# Mutations in a minibinder against a HicB-like antitoxin

The target is a bacterial HicB-like antitoxin domain-containing protein.

Target sequence: MLKDRYSYVAVFSYDEDGICIEFPDLPGCCPCADAGNTDMALKNAKEAMGLHIWGMEQDSETLPSPTPITDISLEPNQVPVLVEVFMPPIRERINNRFVKKTLSLPAWLASKADEDGVNCSKLFQTALMEYLHVKQSK

Starting binder sequence: MEIELSEDDFEELKNEMLDILYDAYQYYRRKFKERGWIMSKAERDKIKYIMRAIQRAIKKLEEL

Backbone model:
């Protein structure tokens, strides 16, 4: 069910003000880039597609079957671009982000940790990873 | 007043800000998916603009 690699067609619309990007199969995924900067448009398309797919995975949504590139209707200022995204590094980067957890400690323990210069956030993360049998890949 | 951040403090702040941005992107993505069909074109375009701005902010923040 959860795939590591997805390919969807992006439609790049070129005009004087910029490059607008839309994914017919991923409504709402619509990054953009500065006019004439196709390299950045492709980079932004990959990043936006990955973020969008990550969001759909978090909600257990079924990713749609890709529309064939030959089925995409285009205006004169539009080109179709097949965009591929490899999800594992994206999932890892987003899942390794920090989230605040408020913890209560006995006062004597908190004082001891302060005195010894303990990095409580780092210690907690390490202990939790050991308890859950996971490893930080990054 | 001059504020100096250690490398670790900067990375924590950056990650907290990214956390907010990922959550905001998810909020608007769900809103578009769930309610986009009853929205006007103007309302859909506003949400797309917001999501685009969030994606740009994430990109710039990750580059710091």
């Amino acid at each position: 069910m959860l795939k590591d690699r997805y390919s969807y067609v992006a439609v790049f619309s070129y005009d004087e003000d910029g490059i607008c990007i839309e994914f017919p199969d991923l409504p709402g995924c619509c990054p953009c880039a500065d006019a004439g900067n196709t390299d950045m448009a492709l980079k932004n398309a990959k990043e936006a597609m990955g973020l969008h797919i990550w969001g759909m995975e978090q909600d257990s949504e079924t990713l749609p079957s890709p529309t064939p590139i030959t089925d995409i209707s285009l205006e004169p200022n539009q080109v179709p671009v097949l965009v591929e995204v490899f999800m594992p590094p994206i999932r890892e980067r987003i899942n390794n982000r920090f989230v605040k957890k408020t913890l209560s400690l006995p006062a004597w323990l908190a004082s001891k940790a302060d005195e010894d210069g303990v990095n409580c956030s780092k210690l907690f993360q390490t202990a939790l990873m050991e308890y859950l049998h996971v490893k930080q890949s990054k | 007043m001059e504020i100096e951040l250690s490398e670790d403090d900067f990375e924590e702040l950056k990650n907290e800000m990214l956390d907010i941005l990922y959550d905001a992107y998810q909020y608007y993505r769900r809103k578009f998916k769930e309610r986009g069909w009853i929205m006007s074109k103007a309302e859909r375009d506003k949400i797309k603009y917001i999501m685009r701005a969030i994606q740009r902010a994430i990109k710039k923040l990750e580059e710091l």

All structures and binding changes described here are computed predictions, not laboratory measurements.

## Y22→V/R29→Q

In the binder's first helix, Y22 lies against target L51, I94 and R97. Binder R29 contacts target H52, G55 and M56 and forms salt bridges with D59 and E61. The predicted effect of Y22→V/R29→Q on binding is strongly unfavorable, and the starting design remains the template. No reliable pose emerges, probably because aromatic bulk and a complementary charge are removed together.

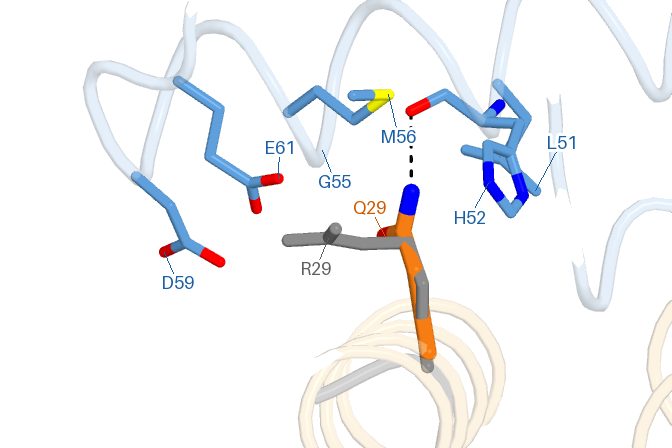
R29→Q near target H52, G55, D59 and E61, with the old side chain gray, the new one orange and target residues blue. The close-ups each come from a single predicted structure, whose polar contacts are dashed; the discussion ignores those that don't recur across predictions.

## R52→L/R56→K

In the binder's second helix, R52 hydrogen-bonds to the target C30 backbone and contacts P31 and C32, while binder R56 grazes target C32. The variant is predicted to bind much like the template and is not kept. Binder L52 only brushes this loop, K56 makes no stable contact, and Y25 loses its hydrogen bond to target H52. Neither arginine appears essential here.

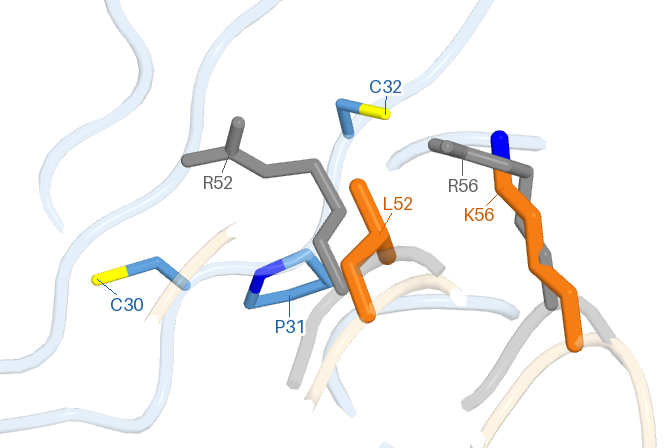
R52→L/R56→K beside target C30, P31 and C32.

## F32→W/R56→I

Binder F32 rests on the target loop at P27 and G28, and binder R56 is at the edge of the interface. Introducing F32→W/R56→I gives no appreciable shift in predicted binding, so the template stands. Binder W32 touches the same residues and I56 finds no steady partner, suggesting that the larger ring is tolerated but adds little.

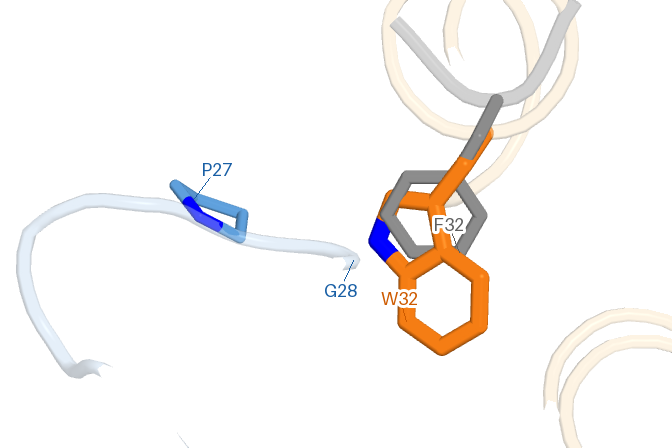
F32→W beside target P27 and G28.

## Q26→E/R30→A

Binder Q26 lies against target G55 and hydrogen-bonds to its backbone, while binder R30 pairs with target D59. The computed effect is highly unfavorable, and the pair is discarded. The binder cannot be placed with confidence. Glutamate lacks glutamine's hydrogen-bond donor and brings negative charge toward an acidic patch just as alanine removes a positive one, which may explain the loss.

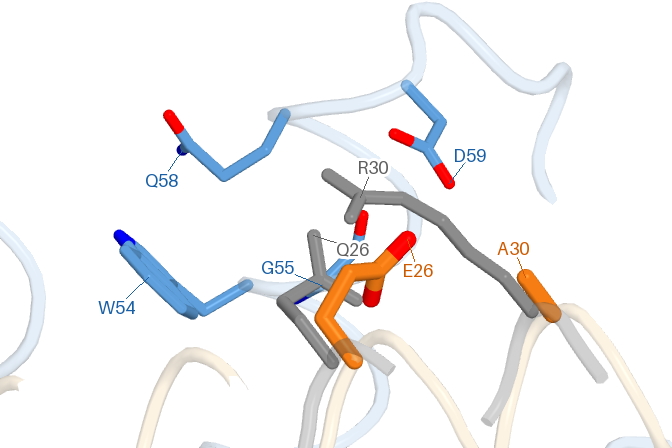
Q26→E/R30→A near target W54, G55, Q58 and D59.

## K48→Q/K59→N

Binder K48 contacts target C30, and binder K59 lies along target E47 in a salt bridge. This variant is a weaker predicted binder than the template and is dropped. Binder Q48 still touches target C30, whereas N59 retains only a hydrogen bond to target E47. The shorter, polar residue at binder position 59 probably covers the target helix less well.

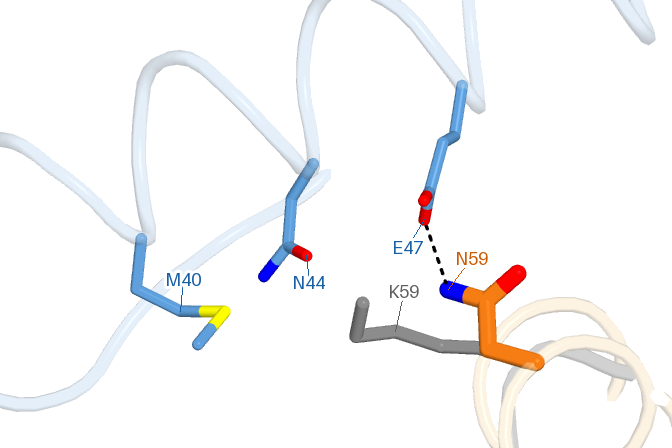
K59→N near target M40, N44 and E47.

## K59→R/E62→D

Binder K59 and E62 form salt bridges with target E47 and R93, respectively. Introducing K59→R/E62→D brings a decline in predicted binding, and the template is unchanged. Both bridges survive. Binder R59 hydrogen-bonds to target N44 but approaches the positive K43, and binder Q26 loses its bond to target G55. Conserving charge seems insufficient when side-chain shape and reach change.

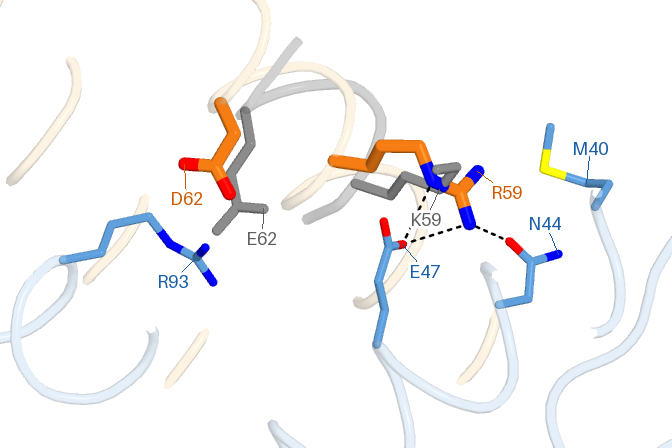
K59→R/E62→D near target N44, E47 and R93.

## A42→G/Q55→L

Binder A42 has no steady target contact, while Q55, in the second helix, touches target A48. The predicted effect is favorable, and this variant becomes the template. Binder L55 spans target P31 and A48, and G42 stays off the interface. Nearby, binder M51 gains contact with target G28, and binder Q26 switches its backbone bond from target G55 to L51. Leucine probably suits this nonpolar site better than an amide, although the glycine's contribution is not isolated.

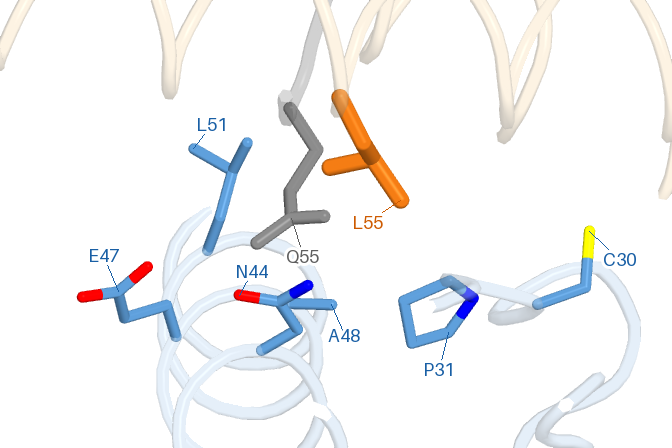
Q55→L among target P31, N44, A48 and L51.

## Y25→I/Q26→V

Binder Y25 contacts target L51 and H52, hydrogen-bonding to the latter, and binder Q26 bonds to the target L51 backbone. The variant is predicted to bind far more weakly than the template and is set aside. No dependable pose is found. Neither new side chain can hydrogen-bond, and both are β-branched, which may also disfavor the binder's first helix.

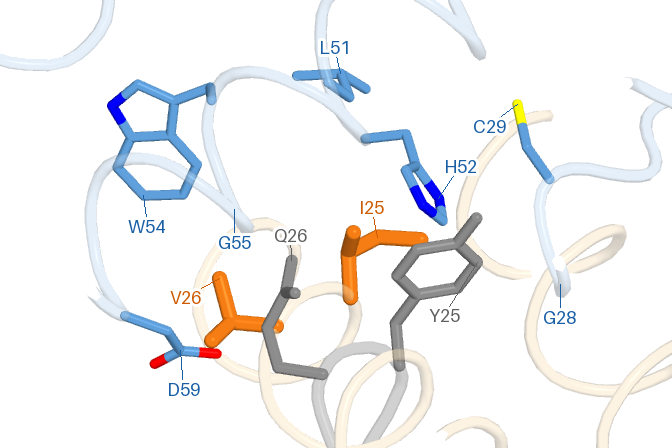
Y25→I/Q26→V near target L51, H52 and G55.

## R56→M/K59→I

Binder R56 grazes target C32. Binder K59 pairs with target E47 and hydrogen-bonds to N44, but sits near the like-charged K43. Introducing R56→M/K59→I improves predicted binding, and both mutations join the template. Binder M56 covers target P31 and C32, I59 lies against target N44 and E47, and Q26 returns to target G55. Extending the nonpolar face around binder L55 and relieving repulsion plausibly outweigh the lost salt bridge, though the mutations' shares are unknown.

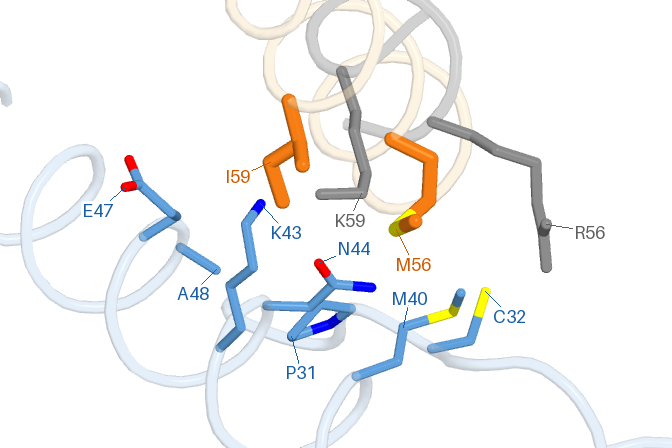
R56→M/K59→I near target P31, C32, K43, N44 and E47.

## Y25→F/F32→Q

Binder Y25 hydrogen-bonds to target H52, and binder F32 covers target P27 and G28. The modelled effect on binding is unfavorable, so neither mutation is retained. Binder F25 touches target H52 without a hydroxyl to bond with it, and Q32 contacts only target P27. Either loss could matter, and a new salt bridge from binder K33 to target E61 apparently does not compensate.

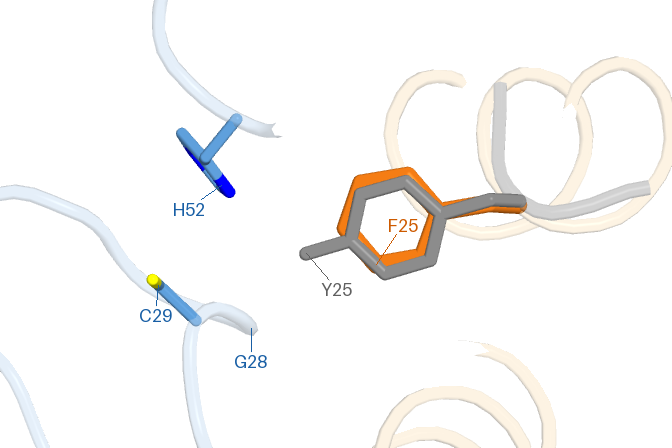
Y25→F near target G28, C29 and H52.

## E16→D/L55→K

Binder E16 forms a salt bridge with target K100, while binder L55 nestles among target C29, P31 and A48. This variant is a much weaker predicted binder than the template and is discarded. Its placement is uncertain. Burying lysine's charge in a nonpolar site is the likelier cause, although aspartate may also reach target K100 less easily.

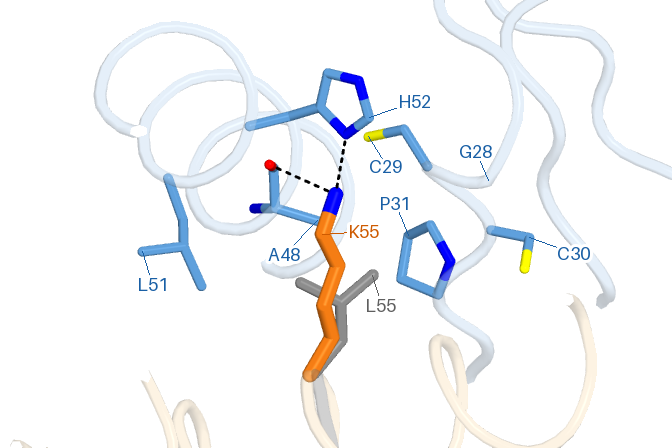
L55→K among target C29, P31, A48 and L51.

## M51→T/R52→Y

Binder M51 contacts target G28, and binder R52 lies along target C30 and C32, bonding to the C30 backbone. Introducing M51→T/R52→Y causes a steep decline in predicted binding, and the template stays. Binder T51 loses target contact, while Y52 settles on target P31 and C32 and bonds to the C32 backbone. Binder M56 loses that loop and I58 loses target L51, suggesting that the pair disrupts neighboring nonpolar packing.

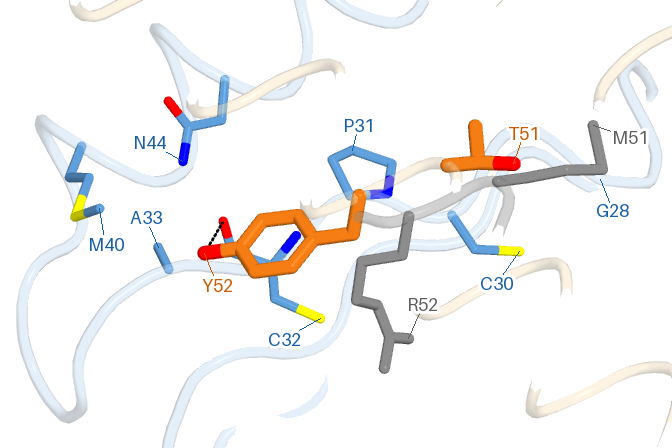
M51→T/R52→Y beside target G28, C30, P31 and C32.

## Y25→E/L55→K

Binder Y25 bonds to target H52, and binder L55 occupies the site formed by target C29, P31 and A48. The predicted effect is strongly unfavorable, and the variant is dropped. Again no reliable pose accompanies lysine at binder position 55. This fits a penalty for buried charge, though replacing the tyrosine with an acid may add to it.

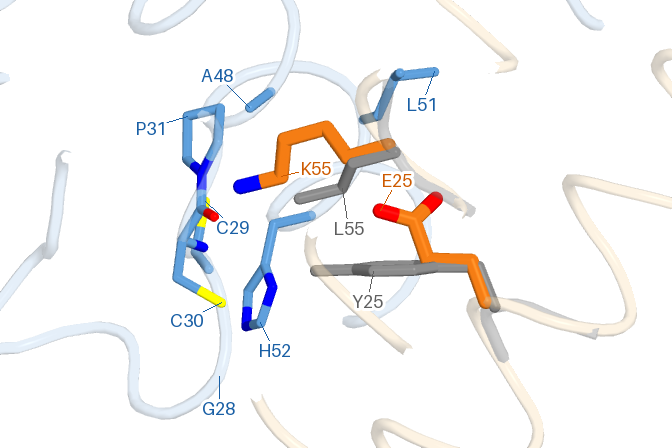
Y25→E/L55→K, laid onto the template's pose, near target C29, P31, A48 and H52.

## E16→M/L55→W

Binder E16 pairs with target K100, and binder L55 contacts target C29, P31 and A48. The variant is expected to bind far more weakly than the template and is not adopted. Binder M16 has no stable partner. Binder W55 reaches target N44 but loses C29, while binder M56 and I58 lose target P31 and L51, respectively. Tryptophan may be too bulky here, although the missing salt bridge could also contribute.

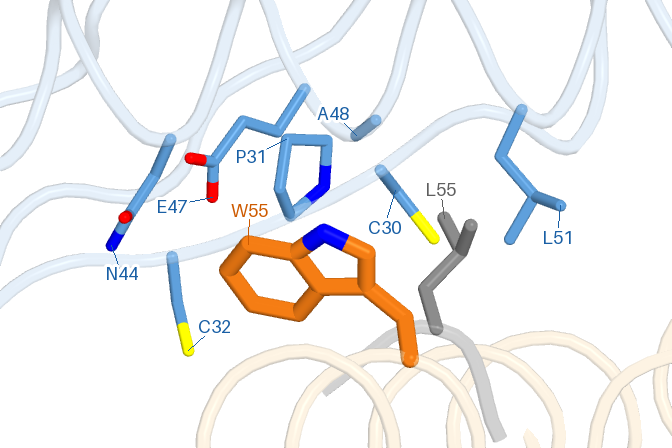
L55→W among target P31, N44, A48 and L51.

## Y25→F/E62→D

Binder Y25 bonds to target H52, while binder E62 pairs with target R93 near the like-charged E47. Introducing Y25→F/E62→D lowers predicted binding, leaving the template in place. Binder F25 again touches target H52 without a hydrogen bond, and D62 keeps the salt bridge. Both trials containing F25 point to a useful hydroxyl, but D62 also appeared in an earlier decline, so the cause remains shared or unresolved.

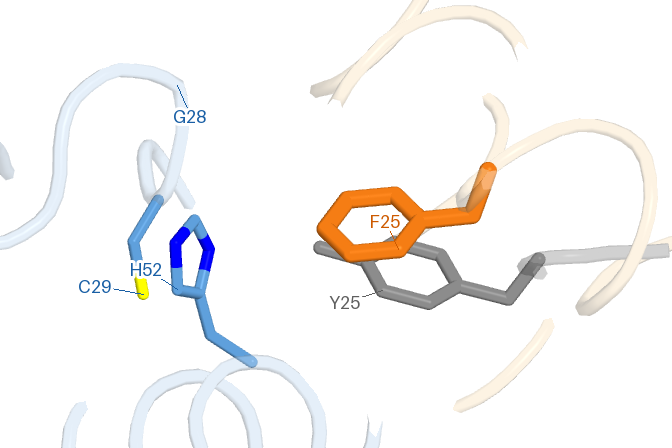
Y25→F beside target G28, C29 and H52.

## D19→N/K33→A

Binder D19 forms a salt bridge with target R97, and binder K33 rests against target E61. The predicted effect is essentially null, and the template is retained. Binder N19 hydrogen-bonds to target R97 and the F98 backbone, while A33 loses contact. The new bonds may substitute for the salt bridge, and the lysine appears dispensable.

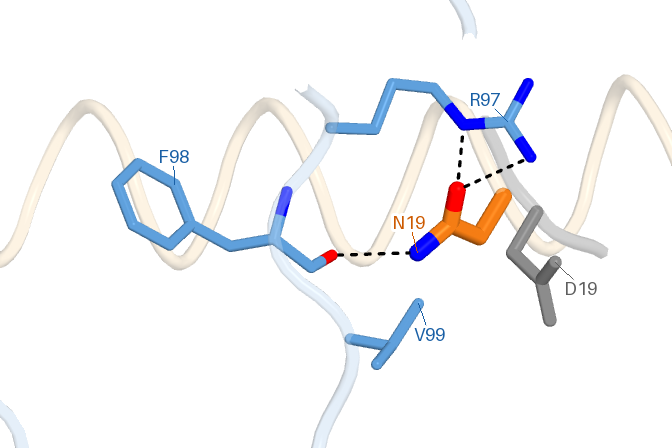
D19→N beside target R97, F98 and V99.

## M56→Q/I59→T

Binder M56 covers target P31 and C32, and binder I59 contacts target N44 and E47. This variant is a weaker predicted binder than the template and is not kept. Binder Q56 touches only target C32, T59 merely skims its site, and I58 loses target L51. More polar side chains appear to give a less complete fit along this face.

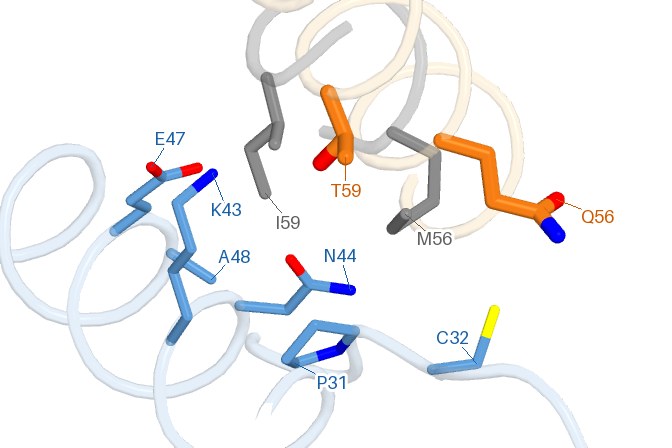
M56→Q/I59→T near target P31, C32, N44 and E47.

## L18→Q/R52→L

Binder L18 only brushes target R97, while binder R52 bonds to the target C30 backbone and contacts C32. Introducing L18→Q/R52→L produces a large drop in predicted binding, and the pair is discarded. The pose shifts, Q18 has no steady contact, and L52 takes over target P31 and C32 from binder M56. Because R52→L was tolerated earlier, it may be costly only in this template. Alternatively, L18 may support the binder's own fold.

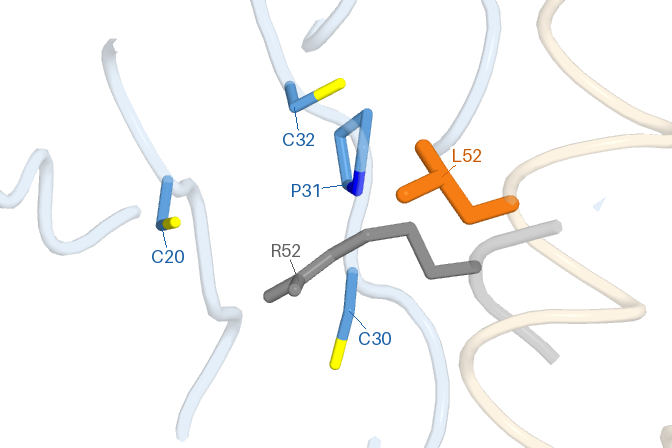
R52→L near target C20, C30, P31 and C32.

## K33→L/M56→H

Binder K33 touches target E61, and binder M56 lies on target P31 and C32. The computed effect on binding is highly unfavorable, so the template stands. Binder L33 scarcely reaches target E61, and H56 loses steady contact. Since K33→A was tolerated alongside D19→N, replacing flexible methionine with a rigid, polar ring is the more likely cause.

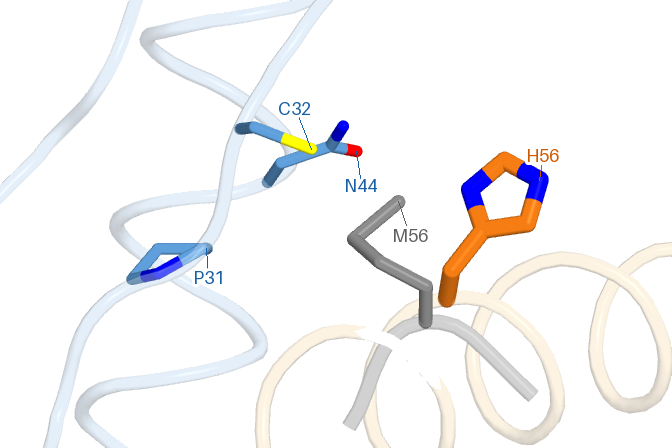
M56→H near target P31, C32 and N44.

## Final design and target preferences

The best design carries A42→G/Q55→L/R56→M/K59→I. It has a confidently modelled interface and is predicted to bind far better than the starting design.

Final binder sequence: MEIELSEDDFEELKNEMLDILYDAYQYYRRKFKERGWIMSKGERDKIKYIMRAILMAIIKLEEL

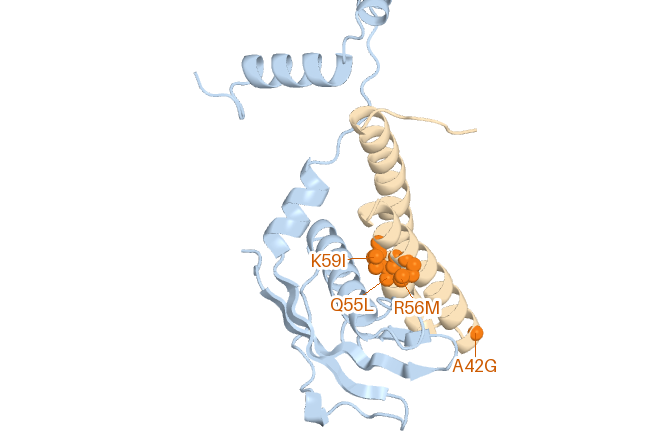
The final complex, with the target pale blue, the binder pale orange and side chains that differ from the start shown as orange spheres.

On the binder's second helix, the predictions favor a continuous face of medium-sized nonpolar side chains. Binder L55 fits among target C29, P31 and A48, M56 covers target P31 and C32, and I59 rests on target N44 and E47. Binder M51 and I58 flank them, and R52 bonds to the target loop's backbone. Variants with lysine or tryptophan at binder position 55 fare poorly, as do those that return polar residues to positions 56 and 59.

On the first helix, the predictions favor keeping aromatic and polar partners: binder Y22 against target L51, I94 and R97, Y25 bonded to target H52, F32 on target P27, and Q26 at the target G55 backbone. Binder R29 and R30 supply positive charge for the acidic patch at target D59 and E61, while binder E16 and E62 meet target K100 and R93. Binder position 19 appears to accept an acid or an amide, and position 33 seems less demanding.

Because all mutations were paired, these assignments are inferences. Overall, the predictions favor avoiding buried charge or excess bulk at the nonpolar center, added negative charge near target D59, and the loss of the first helix's tyrosines and hydrogen-bond donors.